The target is an FG-GAP repeat protein from Frondihabitans sp. PhB188.

Target sequence: MAYYYRYSTSWTRSATFSLTNTTNARLGYSGAISPDGNRIILGAPYYAATAGGREFISEKSGSTWGVLTTIGPLGNNSTSSRVGISSAFGTNSRLVIGGNMQKNSDGIVTGLAYLVDIS

Starting minibinder: MKFDDKNLEYDMLFNPDSEVALVNLRDKSLPPDVPPLSAYISKDEVLFLGSGEVDEETLERVRKKVLEEYNEDLSQ

Co-folded model of the target and the binder:
């Protein structure tokens, strides 16, 4: 679970983020807030039975954060690749996402970083 | 003097055009595989995104420390 706090004159916990029907995905292991403050990304590196990992995004509409949606499966994350171990914004629309146990096409563990453009 | 402040590292990226700072916060007392926490600072608000619940005392210490650096960057 990930927790979002806002201060203007006092602190409030103005959002929480969770996944339904999943166990031990570690949502919020990594996370980032976009430069304009309107987007967040959250990594869940243990997502799925294989712990391949998944990255999620929420976008603020007015004062309300939207439901988490997936930034698709990245690479061949079906086998303990840990996608979502790290997360960052480059711009409001460009992300860098890590998977530290990702295997290359030869099956060698090399780790990978993904550049992802979102609309 | 609070001992918790001695364990926090800050890495701030300030944009002078937007007057927004993005901050990564790391607690040095935690294992190095624990990811840093994220904050967003502007003139109107401070936002904090974390993987666990954070008590208000800790949130206030973080706000005060990052605002010190933020205000220095604004004054340049």
């Amino acid at each position: 679970m990930a927790y979002y706090y806002r201060y203007s004159t006092s602190w409030t916990r103005s959002a929480t983020f969770s996944l339904t029907n999943t166990t031990n995905a570690r949502l919020g292991y990594s996370g980032a807030i976009s430069p304009d403050g309107n987007r967040i990304i959250l990594g869940a590196p243990y997502y799925a039975a294989t712990a391949g990992g998944r990255e999620f995004i929420s976008e603020k509409s007015g004062s309300t954060w939207g439901v988490l949606t997936t930034i698709g499966p990245l690479g061949n994350n079906s086998t303990s690749s840990r996608v979502g171990i790290s997360s960052a914004f480059g711009t409001n629309s460009r992300l860098v996402i890590g998977g530290n146990m990702q295997k290359n096409s030869d099956g060698i563990v090399t780790g990978l970083a993904y550049l992802v453009d979102i609309s | 003097m609070k001992f918790d402040d001695k364990n926090l590292e800050y890495d701030m990226l300030f944009n002078p055009d937007s007057e927004v700072a993005l901050v990564n916060l790391r607690d040095k007392s935690l294992p190095p595989d624990v990811p840093p926490l994220s904050a967003y600072i502007s003139k109107d608000e401070v936002l904090f995104l974390g993987s666990g619940e954070v008590d208000e005392e800790t949130l206030e210490r973080v706000r005060k420390k990052v605002l010190e650096e933020y205000n220095e960057d604004l004054s340049q």

All structures and binding outcomes here are computed predictions, with no experiments behind them.

## Design 1: S38D

S38D put a negative charge on the binder's third strand. The starting design had no reliable placement on the target, so S38 had no known contacts. Against that baseline, the change lowered predicted affinity. The variant had no dependable pose either, leaving the reason unclear.

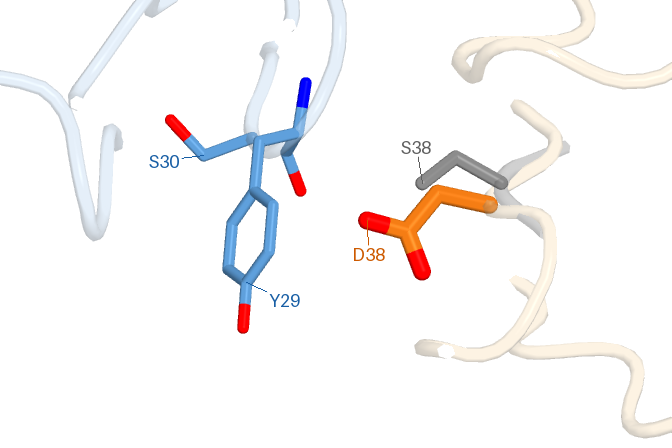
S38D near target Y29 and S30, with the old binder laid onto the new pose; the old side chain is gray, the new one orange and the target's residues blue. Here and below, any dashes link polar atoms that lie close in one sampled model; the description keeps to bonds found in a majority of the models.

## Design 2: L47F and E60Q

L47F added an aromatic ring to the binder's fourth strand, and E60Q removed a charge from its first helix. Neither old residue had established contacts. With both in place, the binder was predicted to bind worse than the start. No convincing complex formed to explain why.

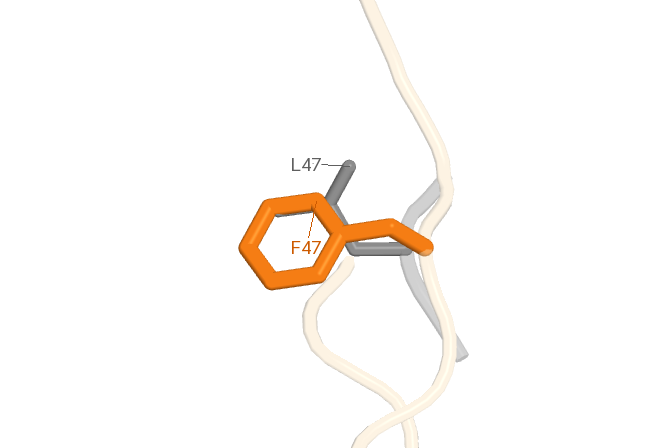
L47F, with the old binder laid onto the new pose and no target residue close enough to draw.

## Design 3: L47I

L47I swapped the same leucine, still without known partners, for its isomer. The variant was predicted to bind far more strongly and became the best design so far. A credible complex appeared, with I47 against target Y4, R6 and I33. Isoleucine branches close to the backbone and favors strands, so it may have steadied the fourth strand while fitting this largely hydrophobic patch.

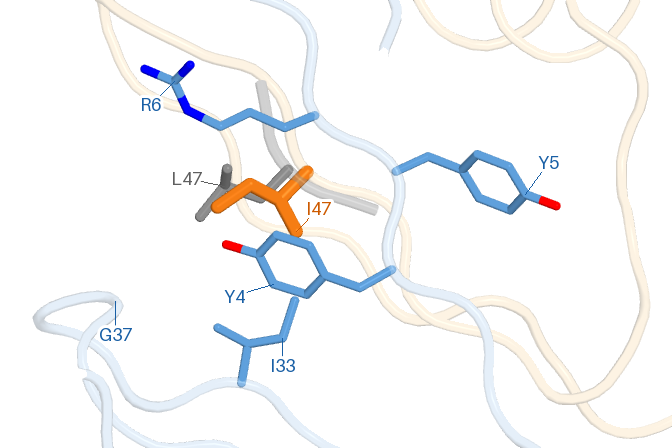
L47I with target Y4, Y5, R6, I33 and G37.

## Design 4: E45I and L49A

Both changes fell on the fourth strand. Binder E45 had formed a salt bridge with target R6, and L49 had nestled among target Y4, I33, I40 and L42. Relative to the best design so far, the pair seemed to strongly disfavor the modelled complex. The pose became unreliable. Losing the charge pair, the hydrophobic bulk or both could have been responsible.

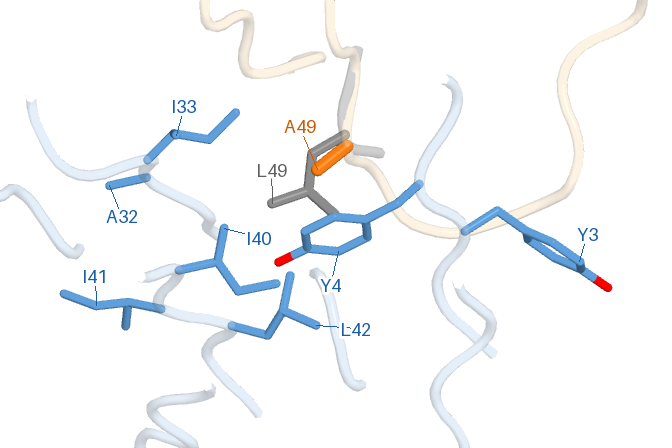
L49A with target Y4, I33, I40, L42 and their neighbors.

## Design 5: E56D and L59A

These changes shortened two side chains on the binder's first helix. E56 had touched target W11, and L59 both Y5 and W11. The prediction was a major setback, with no trustworthy pose left. The shorter residues may have failed to reach the target's rings, though neither was tested alone.

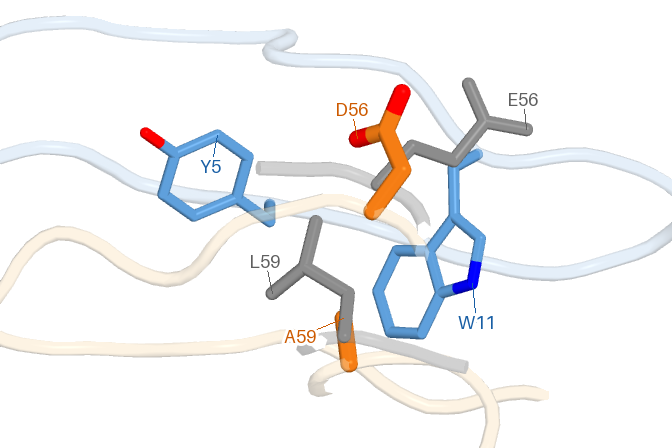
L59A and E56D by target Y5 and W11, with the variant laid onto the earlier pose.

## Design 6: R63V

Further along that helix, R63V replaced an arginine that lay against target Y7 and W11. It sharply lowered predicted affinity, and the binder's placement became uncertain. Arginine's long chain and flat, charged tip suit aromatic faces, and valine probably could not stand in for either.

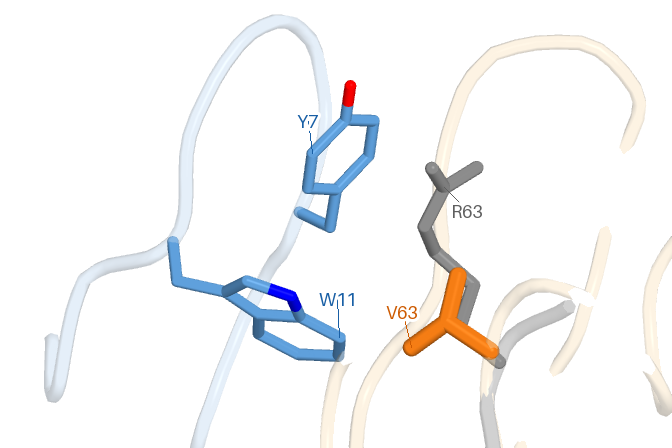
R63V by target Y7 and W11, with the variant laid onto the earlier pose.

## Design 7: P35A

P35A changed a binder loop proline that rested on target Y29. With alanine there, the binder was expected to bind about the same, and the change was not kept. A35 still touched Y29, suggesting that this contact did not need proline's rigid ring.

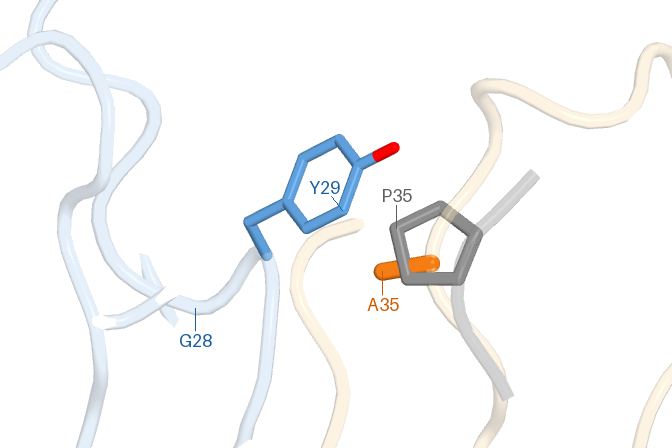
P35A with target G28 and Y29.

## Design 8: F48Y

F48Y added a hydroxyl to a fourth-strand ring. Binder F48 had contacted target W11 and made a backbone hydrogen bond with Y5. The variant was predicted to bind far more weakly than the best design so far, and lost its defined pose. The polar hydroxyl may have been crowded or left without a partner.

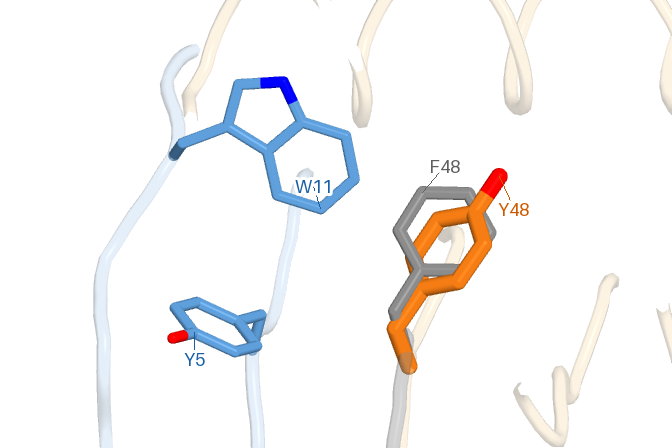
F48Y with target Y5 and W11.

## Design 9: R63Y

R63Y offered an aromatic ring in place of the arginine lying on target Y7 and W11. In the model, this strongly disfavored complex formation, and no reliable pose remained. With both valine and tyrosine faring badly, arginine's charge or flexible reach may have mattered more than size alone.

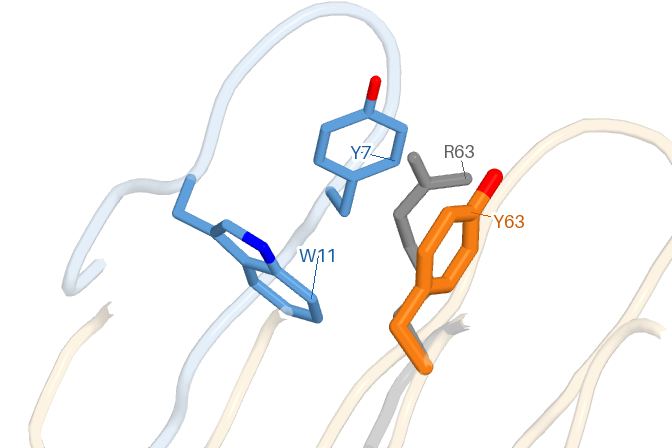
R63Y with target Y7 and W11.

## Design 10: E56F

E56F replaced the helix glutamate that touched target W11. It was a predicted improvement and joined L47I in the best design so far. F56 contacted target Y5, W11 and T12, and binder F48 now reached Y5 with its side chain too. The new ring probably completed an aromatic cluster that a charged residue had suited less well.

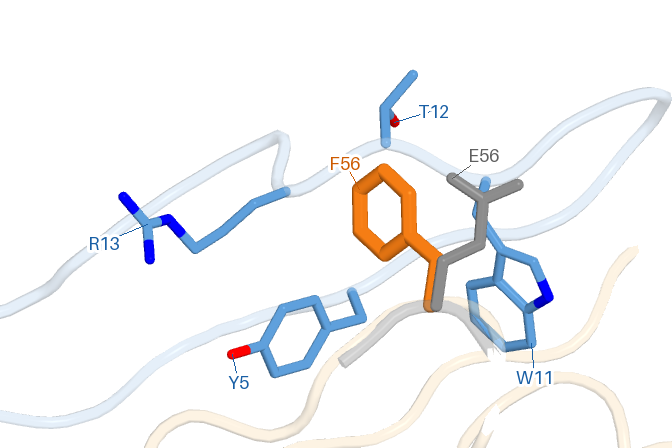
E56F with target Y5, W11, T12 and R13.

## Design 11: F48M and G52V

Binder F48 lay on target Y5 and W11, while G52, in a loop, only grazed Y3 and Y5. Together, F48M and G52V kept predicted affinity at baseline, and neither was carried forward. M48 preserved the packing and the backbone bond to Y5, and V52 just brushed Y3. Binder V46 also gained contact with target W11, and V54 with Y5. Flexible, nonpolar methionine seemed an adequate substitute, at least in this pairing.

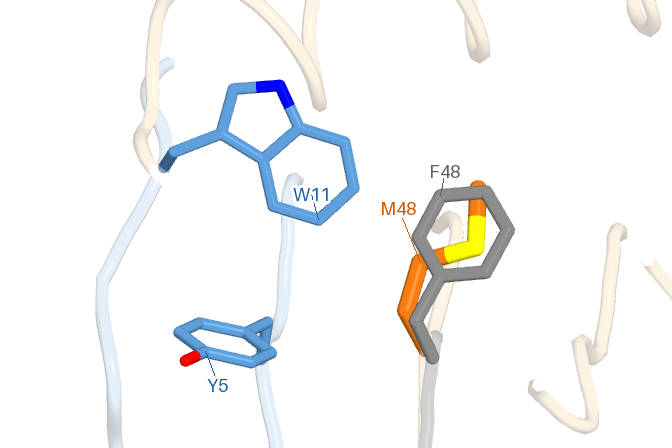
F48M with target Y5 and W11.

## Design 12: P35V and S51E

Binder P35 had rested on target Y29, and S51, on the fourth strand, on G28. With P35V and S51E in place, the binder was predicted to bind better, and both entered the best design so far. V35 hardly reached Y29. E51 contacted target R26 and G28, forming a salt bridge with the first and a backbone hydrogen bond with the second. Those bonds offer a plausible explanation, but the two changes were never separated.

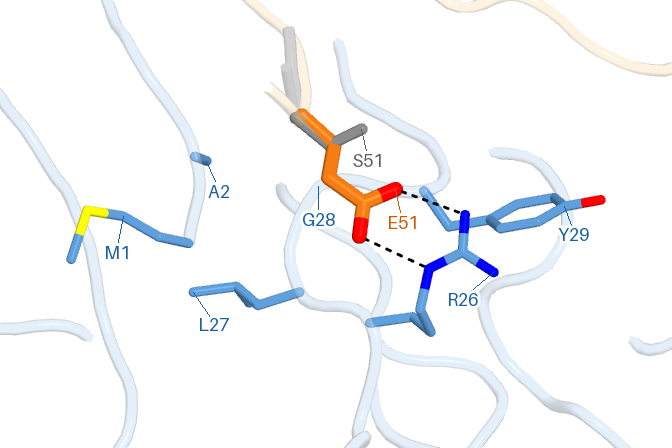
S51E with target R26, G28 and their neighbors.

## Design 13: F48Q

F48Q put an amide where the binder's ring met target Y5 and W11. The variant was expected to bind far more weakly, and could not be placed reliably. Glutamine is close to methionine in size, so this result, alongside F48Y, suggested that the site disliked polar groups.

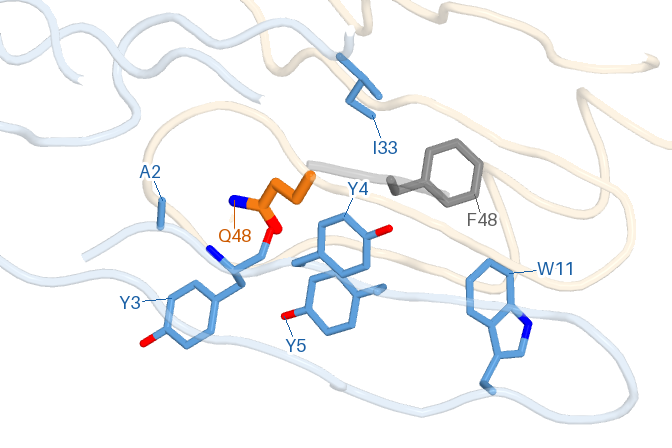
F48Q by target Y5, W11 and their neighbors, with the variant laid onto the earlier pose.

## Design 14: E45I

E45I returned on its own, replacing the glutamate paired with target R6. Relative to the best design so far, it heavily disfavored the predicted complex, and the pose became uncertain. Isoleucine's liking for strands apparently could not make up for the lost salt bridge.

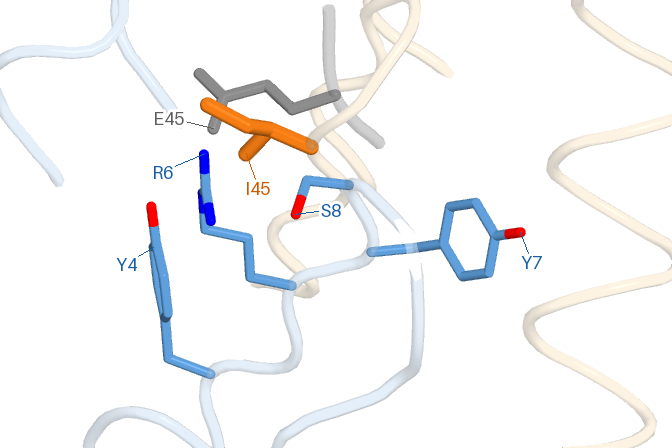
E45I by target Y4, R6, Y7 and S8, with the variant laid onto the earlier pose.

## Design 15: I47V and R63F

I47V trimmed the binder residue touching target Y4 and I33, while R63F replaced the arginine on Y7 and W11. The pair was a large predicted setback. Yet V47 touched Y4, R6 and I33, and F63 still met Y7 and W11, so the contacts did not explain it. Earlier results at position 63 cast suspicion on R63F without clearing I47V.

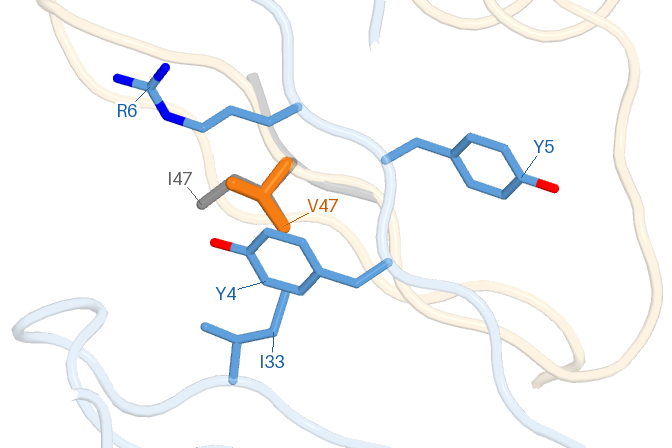
I47V with target Y4, Y5, R6 and I33.

## Design 16: E60Q

E60Q, this time alone, neutralized a helix glutamate that hydrogen-bonded to target W11. It greatly lowered computed affinity and left no dependable pose. Glutamine has nearly the same shape but is a weaker hydrogen-bond acceptor, so the charge probably mattered.

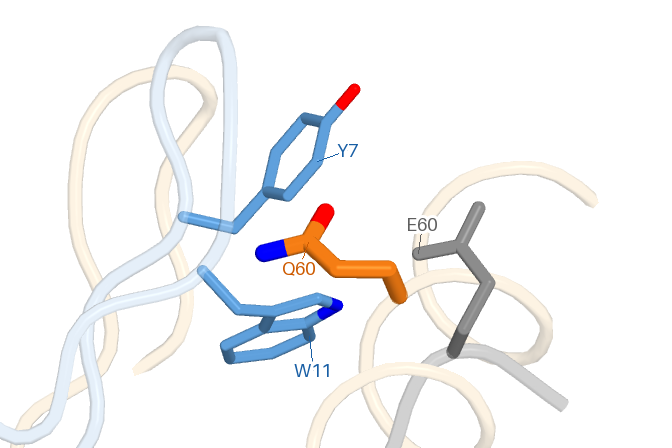
E60Q by target Y7 and W11, with the variant laid onto the earlier pose.

## Design 17: L49W

L49W enlarged the binder leucine seated among target Y4, G31, A32, I33, I40 and L42. With tryptophan there, the binder was predicted to bind far worse. W49 left Y4 and I40 and reached A2 and G28, and the whole pose shifted. Binder D33, V35 and D44 gained contacts, but binder L22, S38 and Y40 lost theirs with target P35, G31 and D36, respectively. The ring was probably too bulky for the pocket.

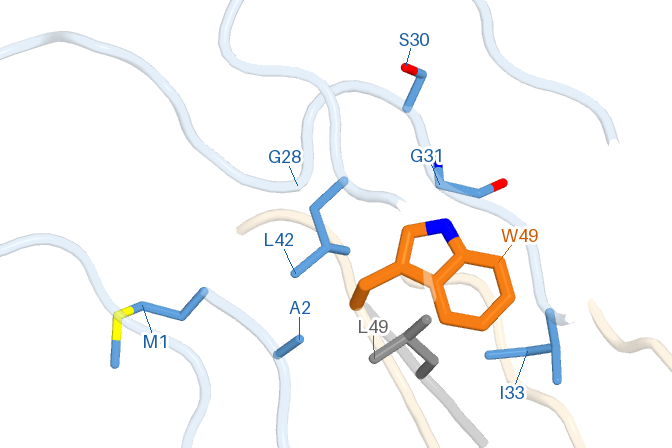
L49W with target A2, G28, G31, I33, L42 and their neighbors.

## Design 18: Y40L

Y40L replaced a tyrosine on the binder's third strand that covered target I33, D36 and G37. The variant was expected to bind much more weakly than the best design so far, and had no well-defined placement. Leucine may have lacked the broad, flat face needed to lie across this strand and loop.

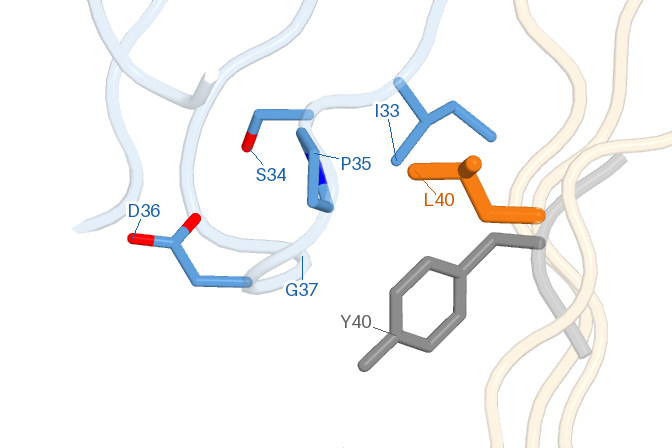
Y40L by target I33 through G37, with the variant laid onto the earlier pose.

## What the predictions favor

Design 12 was the best overall, carrying L47I, E56F, P35V and S51E. It had a confidently modelled interface and far better predicted binding than the start.

Final sequence: MKFDDKNLEYDMLFNPDSEVALVNLRDKSLPPDVVPLSAYISKDEVIFLGEGEVDFETLERVRKKVLEEYNEDLSQ

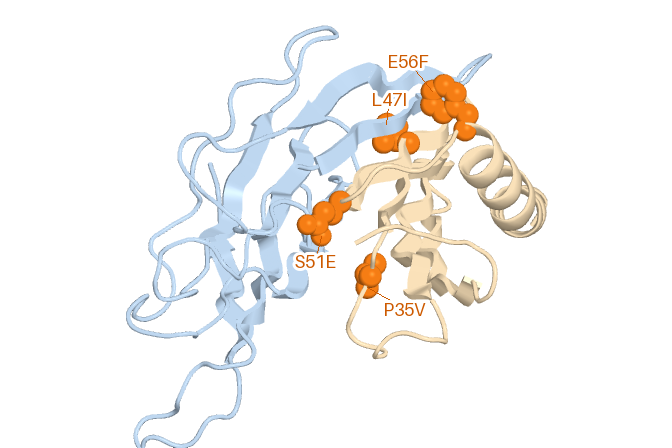
The final complex, with the target pale blue, the binder pale orange and the side chains changed from the start as orange spheres.

The predictions favor a binder that pairs a strand with the target's, here through backbone bonds from binder V46, F48 and G50 to target Y7, Y5 and Y3. Along that strand they favor isoleucine at 47, a nonpolar residue at 48, and leucine at 49 in the pocket around target I33. Glutamates at 45 and 51 flank this core and meet target R6 and R26, while binder Y40 covers the neighboring loop.

On the helix, they favor F56 and L59 against target Y5 and W11, E60 hydrogen-bonding to W11, and R63 across Y7 and W11. Binder position 35 appears more forgiving. The changes to avoid are polar groups at 48, tryptophan at 49, leucine at 40, and removing the charge at 45, 60 or 63.